User: The target is the Inhibitor I9 domain-containing protein from Cannabis sativa.

Target sequence: MAMADENSSSSSIHIIYTEQPPNNEEPKAYHIGILASVLGSEAAAKEALAYSYTNSASGFSAKLTPQQVALLSKDPRVLQVLPNRKMELHSGKNKAIGMLH

Starting antibody Fv: VH: DVQLQESGPSLVKPSQTLSLTCSVTGDSVFRGLWSWIRKFPGNRLEYMGYVDLDGDTYYNPSLKSRISITRDTSKNQYYLDLNSVTTEDTATYYCANPPGLYWGQGTLVTVSA VL: DIVLTQSPATLSVTPGNSVSLSCRASQSIGSMLHWYQQKSHESPRLLIKAADVRMSGIPSRFSGSGSGTDFTLSINSVETEDFGMYFCQQPFREPFTFGGGTKLEIK

Computed backbone of the complex, before any changes:
Amino acid sequence: MAMADENSSSSSIHIIYTEQPPNNEEPKAYHIGILASVLGSEAAAKEALAYSYTNSASGFSAKLTPQQVALLSKDPRVLQVLPNRKMELHSGKNKAIGMLH
Amino acid sequence: DVQLQESGPSLVKPSQTLSLTCSVTGDSVFRGLWSWIRKFPGNRLEYMGYVDLDGDTYYNPSLKSRISITRDTSKNQYYLDLNSVTTEDTATYYCANPPGLYWGQGTLVTVSA
Amino acid sequence: DIVLTQSPATLSVTPGNSVSLSCRASQSIGSMLHWYQQKSHESPRLLIKAADVRMSGIPSRFSGSGSGTDFTLSINSVETEDFGMYFCQQPFREPFTFGGGTKLEIK
Repeated sequence: MAMADENSSSSSIHIIYTEQPPNNEEPKAYHIGILASVLGSEAAAKEALAYSYTNSASGFSAKLTPQQVALLSKDPRVLQVLPNRKMELHSGKNKAIGMLH
Repeated sequence: DVQLQESGPSLVKPSQTLSLTCSVTGDSVFRGLWSWIRKFPGNRLEYMGYVDLDGDTYYNPSLKSRISITRDTSKNQYYLDLNSVTTEDTATYYCANPPGLYWGQGTLVTVSA
Repeated sequence: DIVLTQSPATLSVTPGNSVSLSCRASQSIGSMLHWYQQKSHESPRLLIKAADVRMSGIPSRFSGSGSGTDFTLSINSVETEDFGMYFCQQPFREPFTFGGGTKLEIK
């Protein structure tokens, strides 16, 4: 059986669109719960969470590996997972916006 | 629910700019990636680009510098400008948000002399 | 660009029979593939996200499978309302791309 790709540690920021929080659940707590279901703990979710969109759309941005993106994409609460273009660092001058914790 | 509606001219002459508006309504406005997608005659679909929550854009390289996607959040409207059109730009144009989930009804734009 | 190749281009079926539609990606996209249905004079409708996750309100006769480069949409016991165009789409890497479509028509 082949070992996992060494690039599995290669995380990048993604934008995750979600369903509206049910029962007036607090949006950030809702987003952390979704992240925790993939990352294994609330603490890991809080560390990976870059931004929680609470003013308009329901969604968040988070630092995710490709495997975690695949798992989130299958979550029924998740509508879409898209790459965050602000994380393109080929110029070497842009710091990742997703360093927000 | 979110509802999207495209509006704009149905006929545009070659070399002109195609300009379309997407008007968004609904009790729960989903302000994710406001996208434009077009369907050519023959059923080929092309993702044209989007504007995100921060006002930053992504454009399909196939459209090069011809495309501009902008927004007016006070009117809850999103716009497509496609410069220097040719007959190959004849297509049905859709706005969508999030990409793939909510679609407008589409508007056919014909580019003809 | 990631090219999605759908086959067959047209699939003729008698209602009640089952069909499978193929989508192949030019490079691995994991499970990041969506399936859309578009009937005449309608906007596309998302059926299946992430290869195998059926959207709310989509009948259970629709299912998806596959990962990597080879993906399948299955329709068990086709009904008359199922005829139309079917597109696959990858949201994995920009530019996001669509397959060329499969027309499902009555035999």

Model: All structures and binding outcomes here are computed predictions, not laboratory measurements.

User: Take H:arginine 31 to lysine, H:tyrosine 58 to asparagine and L:serine 31 to tryptophan. H: and L: mark the binder's heavy and light chains, each numbered sequentially; target residues have no prefix.

Model: These sit in CDR-H1, CDR-H2 and CDR-L1, with no dependable contacts because the starting design has no reliable placement on the target. The predicted effect is negative. The variant is also unplaced, so contacts offer no explanation.

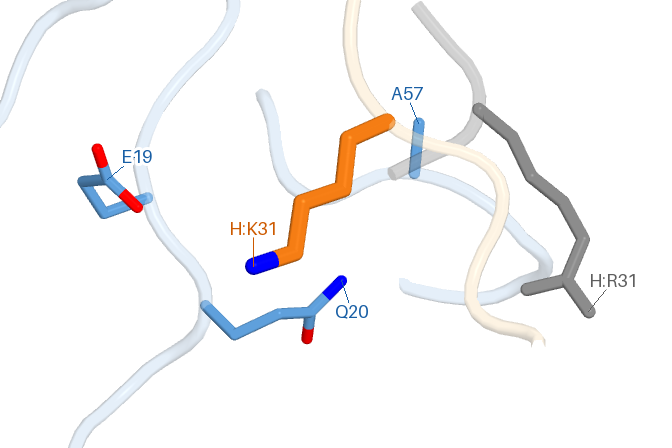
H:Arg31 to lysine near Glu19, Gln20 and Ala57, with the old binder overlaid on the new pose (old side chain gray, new orange, target blue). The close-ups each come from a single predicted structure, whose polar contacts are dashed; a bond that most other predictions lack is treated as absent in the text.

User: What about H:aspartate 52 to tyrosine alone?

Model: This CDR-H2 aspartate has no known partner either. Replacing it has a negative predicted effect. The docking stays uncertain, and the starting design remains the current lead.

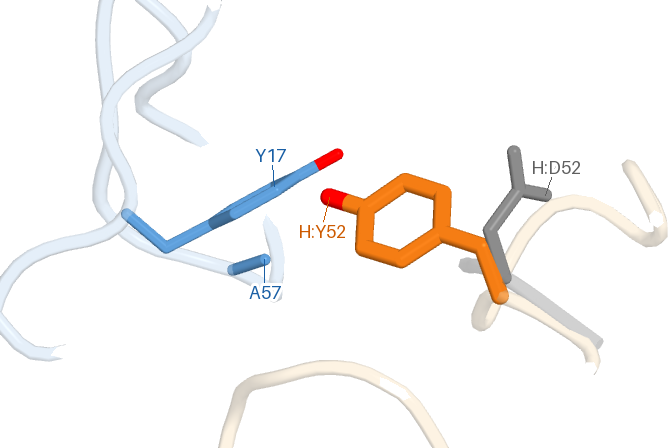
H:Asp52 to tyrosine near Tyr17 and Ala57, with the old binder overlaid on the new pose.

User: And H:aspartate 52 to glutamine, with H:proline 99 to leucine and H:leucine 101 to arginine in CDR-H3?

Model: Again, none has an established contact. The predicted effect is positive, and this variant becomes the current lead. A credible pose appears: H:Gln52 hydrogen-bonds to Tyr17, H:Leu99 rests against Gln80, and H:Arg101 grazes Glu19. A neutral amide and a nonpolar side chain may suit these target strands, though no single change can take the credit.

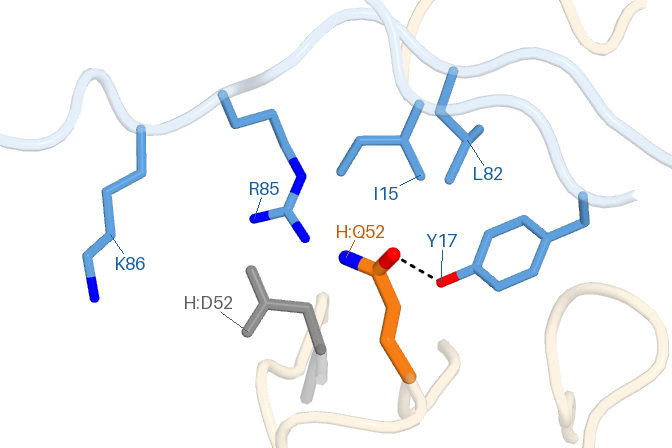
H:Asp52 to glutamine, with Ile15, Tyr17, Leu82, Arg85 and Lys86.

User: How do H:serine 28 to leucine and L:lysine 49 to arginine fare?

Model: H:Ser28 in CDR-H1 makes no lasting contact, while the framework residue L:Lys49 hydrogen-bonds to the backbone of Ser73, Asp75 and Val78. The predicted effect is strongly negative, and the pose becomes unreliable. Arginine's broad, flat tip may not fit where lysine's compact amine does, but the leucine could also contribute.

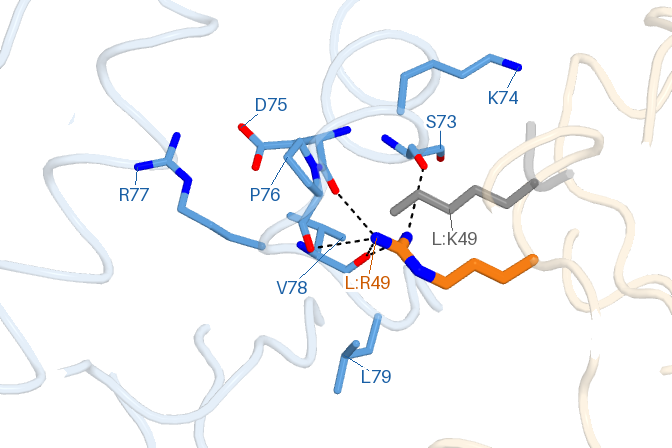
L:Lys49 to arginine beside the target stretch from Ser73 to Leu79.

User: Consider H:glycine 32 to arginine with H:leucine 53 to isoleucine.

Model: H:Gly32 in CDR-H1 brushes Tyr17 and Gln80, and H:Leu53 in CDR-H2 lies against Ser56. The pair has a large positive predicted effect and joins the current lead.

The binder shifts. H:Ile53 meets Ile15, Tyr17 and Tyr53, and its backbone hydrogen-bonds to Tyr17, while H:Arg32 only skims Tyr17. H:Gln52 gains Ile15, Leu82 and a hydrogen bond to the Pro83 backbone. Better nonpolar packing plausibly outweighs the losses: H:Arg31 gives up Leu79 and a salt bridge with Glu19, and H:Tyr50 its hydrogen bond to Arg85. Neither change is tested alone.

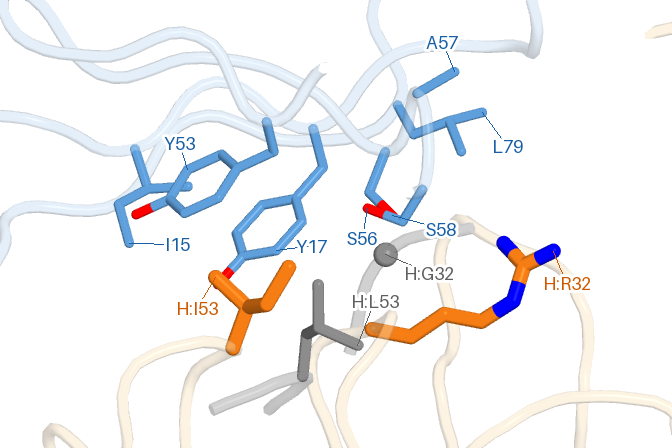
H:Leu53 to isoleucine and H:Gly32 to arginine, with Ile15, Tyr17, Tyr53, Ser56 and Leu79.

User: What happens with H:arginine 31 to asparagine and H:aspartate 56 to isoleucine?

Model: H:Arg31 touches Ser56 and bonds through its backbone to Ser58. H:Asp56 in CDR-H2 lies along Asn84, Arg85 and Lys86, hydrogen-bonding to the backbone of the latter two. Here the predicted effect is sharply negative.

H:Asn31 keeps the old contacts, but H:Ile56 retains only packing against Lys86. The pose moves, and although H:Arg101 gains a salt bridge with Glu19, H:Gln52 loses Leu82 and Pro83, and H:Ile53 loses Ile15. Isoleucine's side chain cannot accept hydrogen bonds, making it the likelier cause.

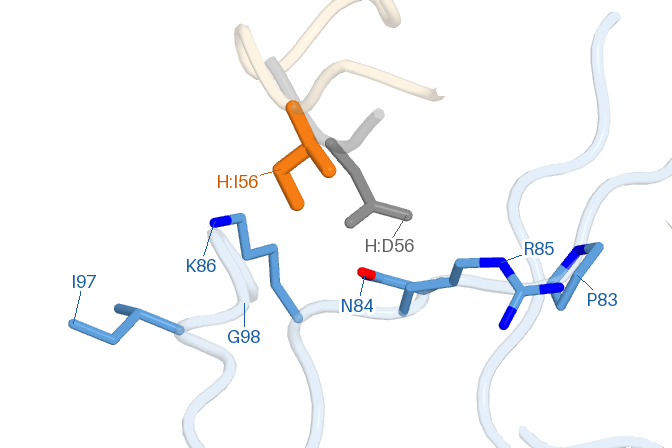
H:Asp56 to isoleucine beside Pro83, Asn84, Arg85 and Lys86.

User: Suppose we combine H:glutamine 52 to aspartate, H:isoleucine 53 to phenylalanine and L:valine 53 to alanine.

Model: The heavy-chain pair holds the patch around Ile15 and Tyr17, and L:Val53 in CDR-L2 leans on Lys74. The predicted effect is heavily negative, leaving no trustworthy pose. Charge beside nonpolar residues, a bulky ring and reduced packing could each be responsible.

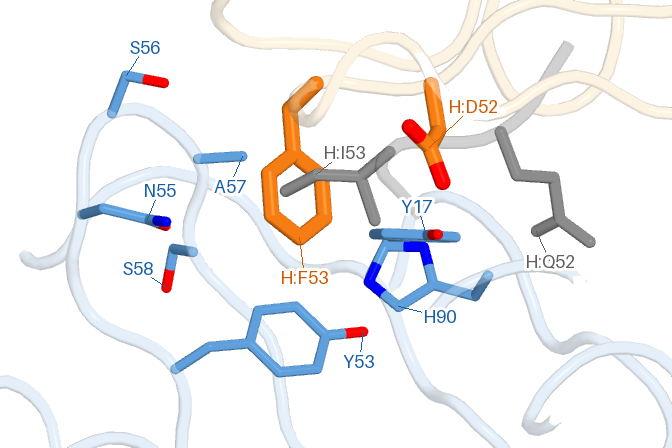
H:Ile53 to phenylalanine and H:Gln52 to aspartate, with Tyr17, Tyr53 and Ser56.

User: L:Ser31 just brushes Lys74. What does L:serine 31 to arginine do?

Model: Its predicted effect is negative. The arginine lies against Lys74, bringing positive charges together, and the backbone of L:Ala50 loses its hydrogen bond to that lysine. Repulsion probably outweighs the added contact.

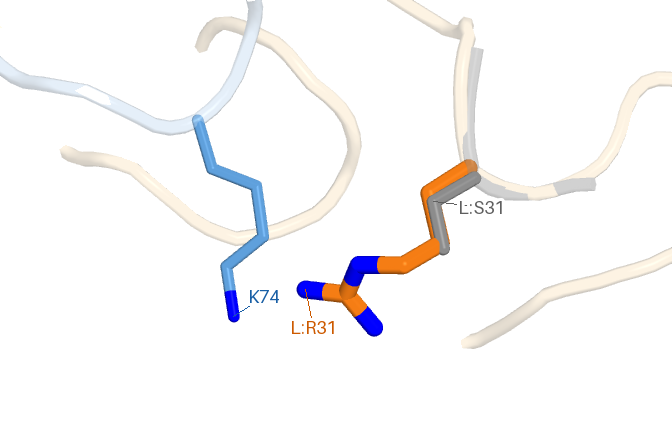
L:Ser31 to arginine next to Lys74.

User: And H:tyrosine 50 to isoleucine, L:serine 31 to valine and L:aspartate 52 to glutamate?

Model: H:Tyr50 in CDR-H2 covers Leu82, L:Ser31 borders Lys74, and L:Asp52 in CDR-L2 forms a salt bridge with Lys74. Together they have a large negative predicted effect. The binder no longer docks convincingly. Glutamate preserves the charge, so altered shape or reach may matter, but the changes cannot be separated.

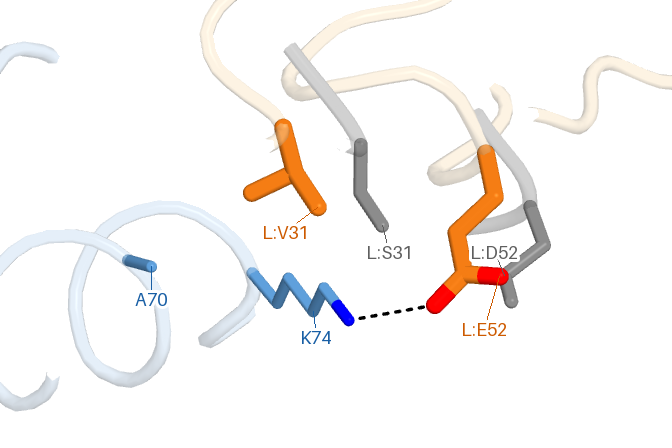
L:Ser31 to valine and L:Asp52 to glutamate, with Ala70 and Lys74.

User: H:Leu99 now sits against Leu79 and Gln80. How about H:leucine 99 to arginine?

Model: The predicted effect is strongly negative, with no dependable pose remaining. A long, charged side chain is probably a poor substitute for leucine's nonpolar fit against this strand.

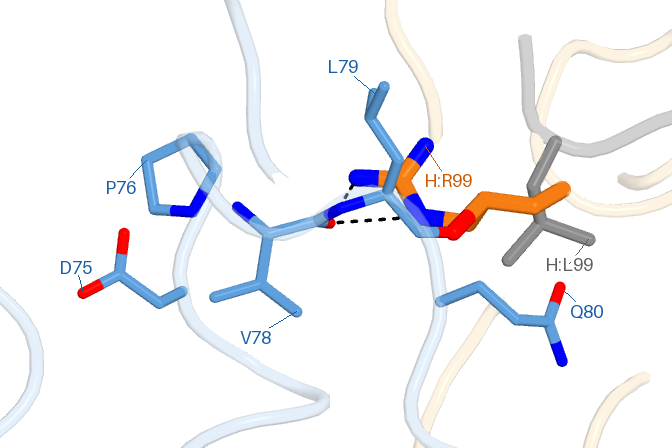
H:Leu99 to arginine near Val78, Leu79 and Gln80.

User: What about H:tyrosine 50 to glycine, at the contact with Leu82?

Model: That change carries a large negative predicted effect. Glycine makes no lasting contact, and the binder shifts. H:Gln52 loses Leu82, H:Ile53 loses Ile15, and H:Asp54 loses its hydrogen bond to Asn84, while H:Arg101 pairs with Glu19. The ring seems to position the surrounding loop as well as cover Leu82.

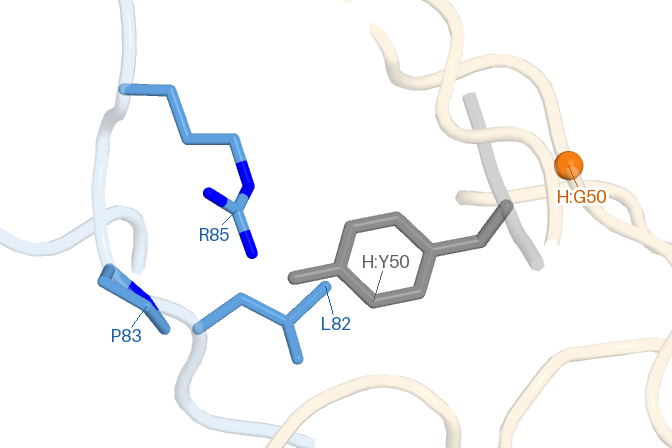
H:Tyr50 to glycine, with Leu82, Pro83 and Arg85.

User: Take H:leucine 99 to asparagine, L:alanine 50 to leucine and L:phenylalanine 96 to tyrosine.

Model: H:Leu99 contacts Leu79 and Gln80, L:Ala50 in CDR-L2 nestles against Lys74 with a backbone hydrogen bond, and L:Phe96 in CDR-L3 touches Leu82. The predicted effect is severely negative, and placement becomes uncertain. Added polarity at the nonpolar contacts or crowding near Lys74 could explain it.

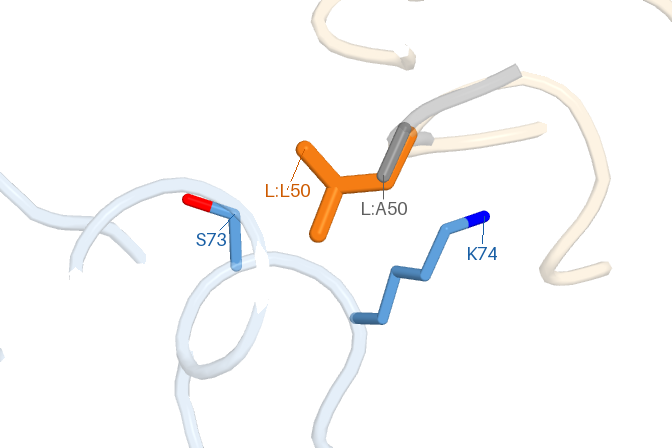
L:Ala50 to leucine near Ser73 and Lys74, with the variant overlaid on the earlier pose.

User: Does H:tyrosine 50 to glutamine behave differently from glycine against Leu82?

Model: The predicted effect is again strongly negative, this time without a credible pose. With glycine and glutamine each failing alone, and isoleucine in combination, the position appears to need a broad aromatic surface.

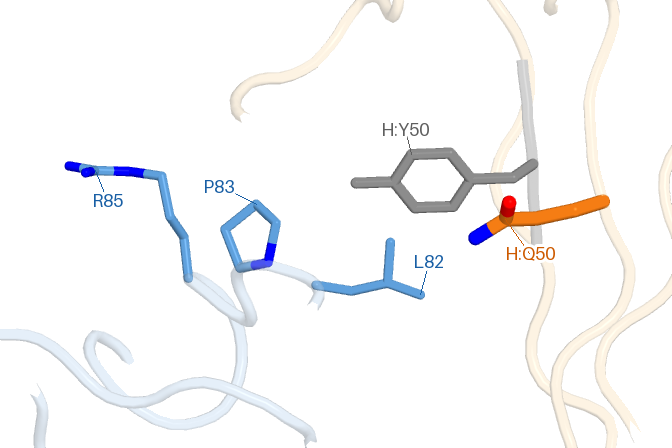
H:Tyr50 to glutamine, with Leu82, Pro83 and Arg85.

User: How do H:arginine 31 to lysine and L:aspartate 52 to tyrosine fare together?

Model: H:Arg31 contacts Ser56 and Ser58, and L:Asp52 pairs with Lys74. Their predicted effect is negative, by a wide margin. H:Lys31 keeps Ser56 but drops the backbone bond to Ser58. L:Tyr52 finds no stable partner, and L:Ala50 loses its hydrogen bond to Lys74, and L:Val53 its packing there. Removing the salt bridge may loosen this whole cluster, though that change is not isolated.

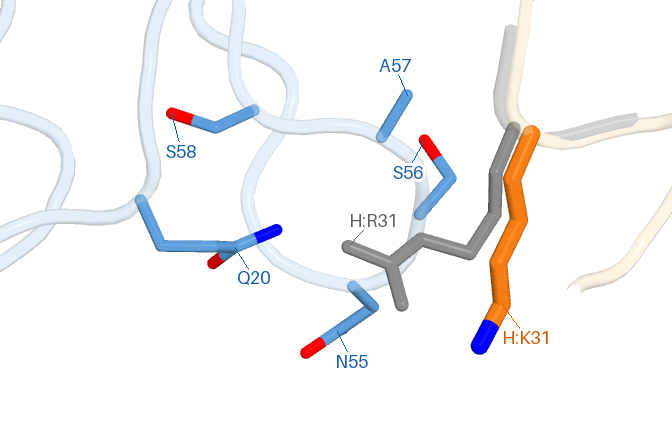
H:Arg31 to lysine, with Gln20, Asn55, Ser56, Ala57 and Ser58.

User: What about L:glycine 30 to leucine?

Model: This CDR-L1 glycine has no consistent contact with the target. The predicted effect is positive, making the variant the current lead. L:Leu30 settles against Pro66, Gln67 and Ala70, while L:Met32 gains Val69 and L:Lys49 gains packing against Lys74. Leucine likely covers helix surface that glycine cannot reach.

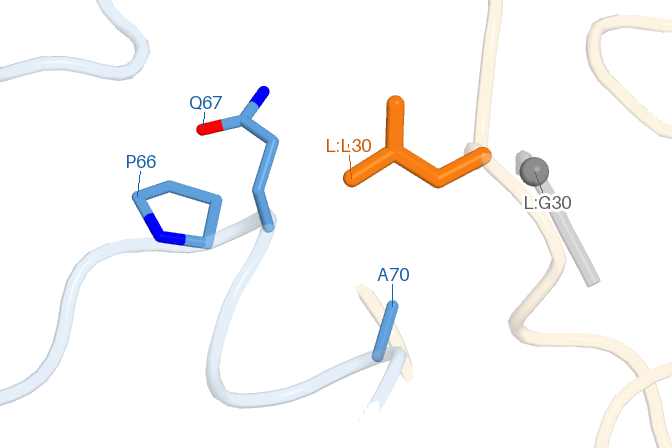
L:Gly30 to leucine, with Pro66, Gln67 and Ala70.

User: Which design is best overall?

Model: That one, predicted to be far better than the start, with a confidently modelled interface. It carries H:Arg32, H:Gln52, H:Ile53, H:Leu99, H:Arg101 and L:Leu30.

Final sequence: VH: DVQLQESGPSLVKPSQTLSLTCSVTGDSVFRRLWSWIRKFPGNRLEYMGYVQIDGDTYYNPSLKSRISITRDTSKNQYYLDLNSVTTEDTATYYCANPLGRYWGQGTLVTVSA VL: DIVLTQSPATLSVTPGNSVSLSCRASQSILSMLHWYQQKSHESPRLLIKAADVRMSGIPSRFSGSGSGTDFTLSINSVETEDFGMYFCQQPFREPFTFGGGTKLEIK

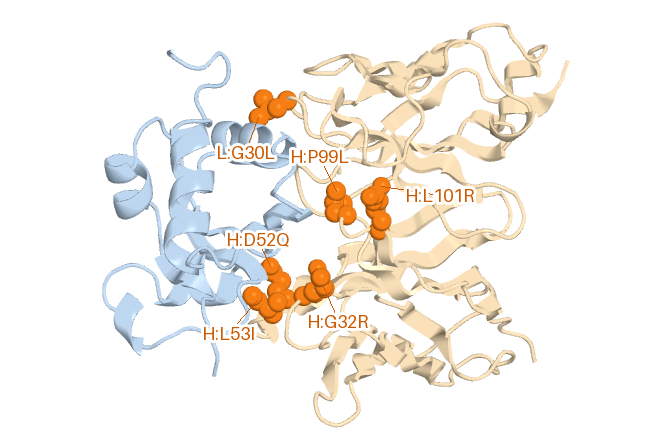
The final complex, with the target pale blue, the binder pale orange and side chains differing from the start as orange spheres.

User: What does this target want from a binder?

Model: The predictions favor nonpolar cover over its strands: an aromatic H:Tyr50 on Leu82, joined by H:Leu33 and L:Phe96, with H:Ile53 against Tyr17 and Tyr53, and H:Leu99 against Leu79 and Gln80. Among them, a neutral H:Gln52 supplies hydrogen bonds to Tyr17 and the Pro83 backbone.

Around Asn84 to Lys86, they favor short hydrogen-bond acceptors, H:Asp54 and H:Asp56, with L:Glu94 pairing with Arg85. The helix from Pro66 suits nonpolar L:Leu30, L:Met32 and L:Phe92. At its far end, L:Lys49 bonds to the target backbone, while small L:Ala50, L:Val53 and acidic L:Asp52 surround Lys74.

The clearest things to avoid are removing the H:Tyr50 ring, putting arginine at H:99 and adding positive charge at L:31 beside Lys74. Replacing H:Asp56, L:Lys49 or L:Asp52 also looks unfavorable in the predictions, although that evidence comes only from combined changes.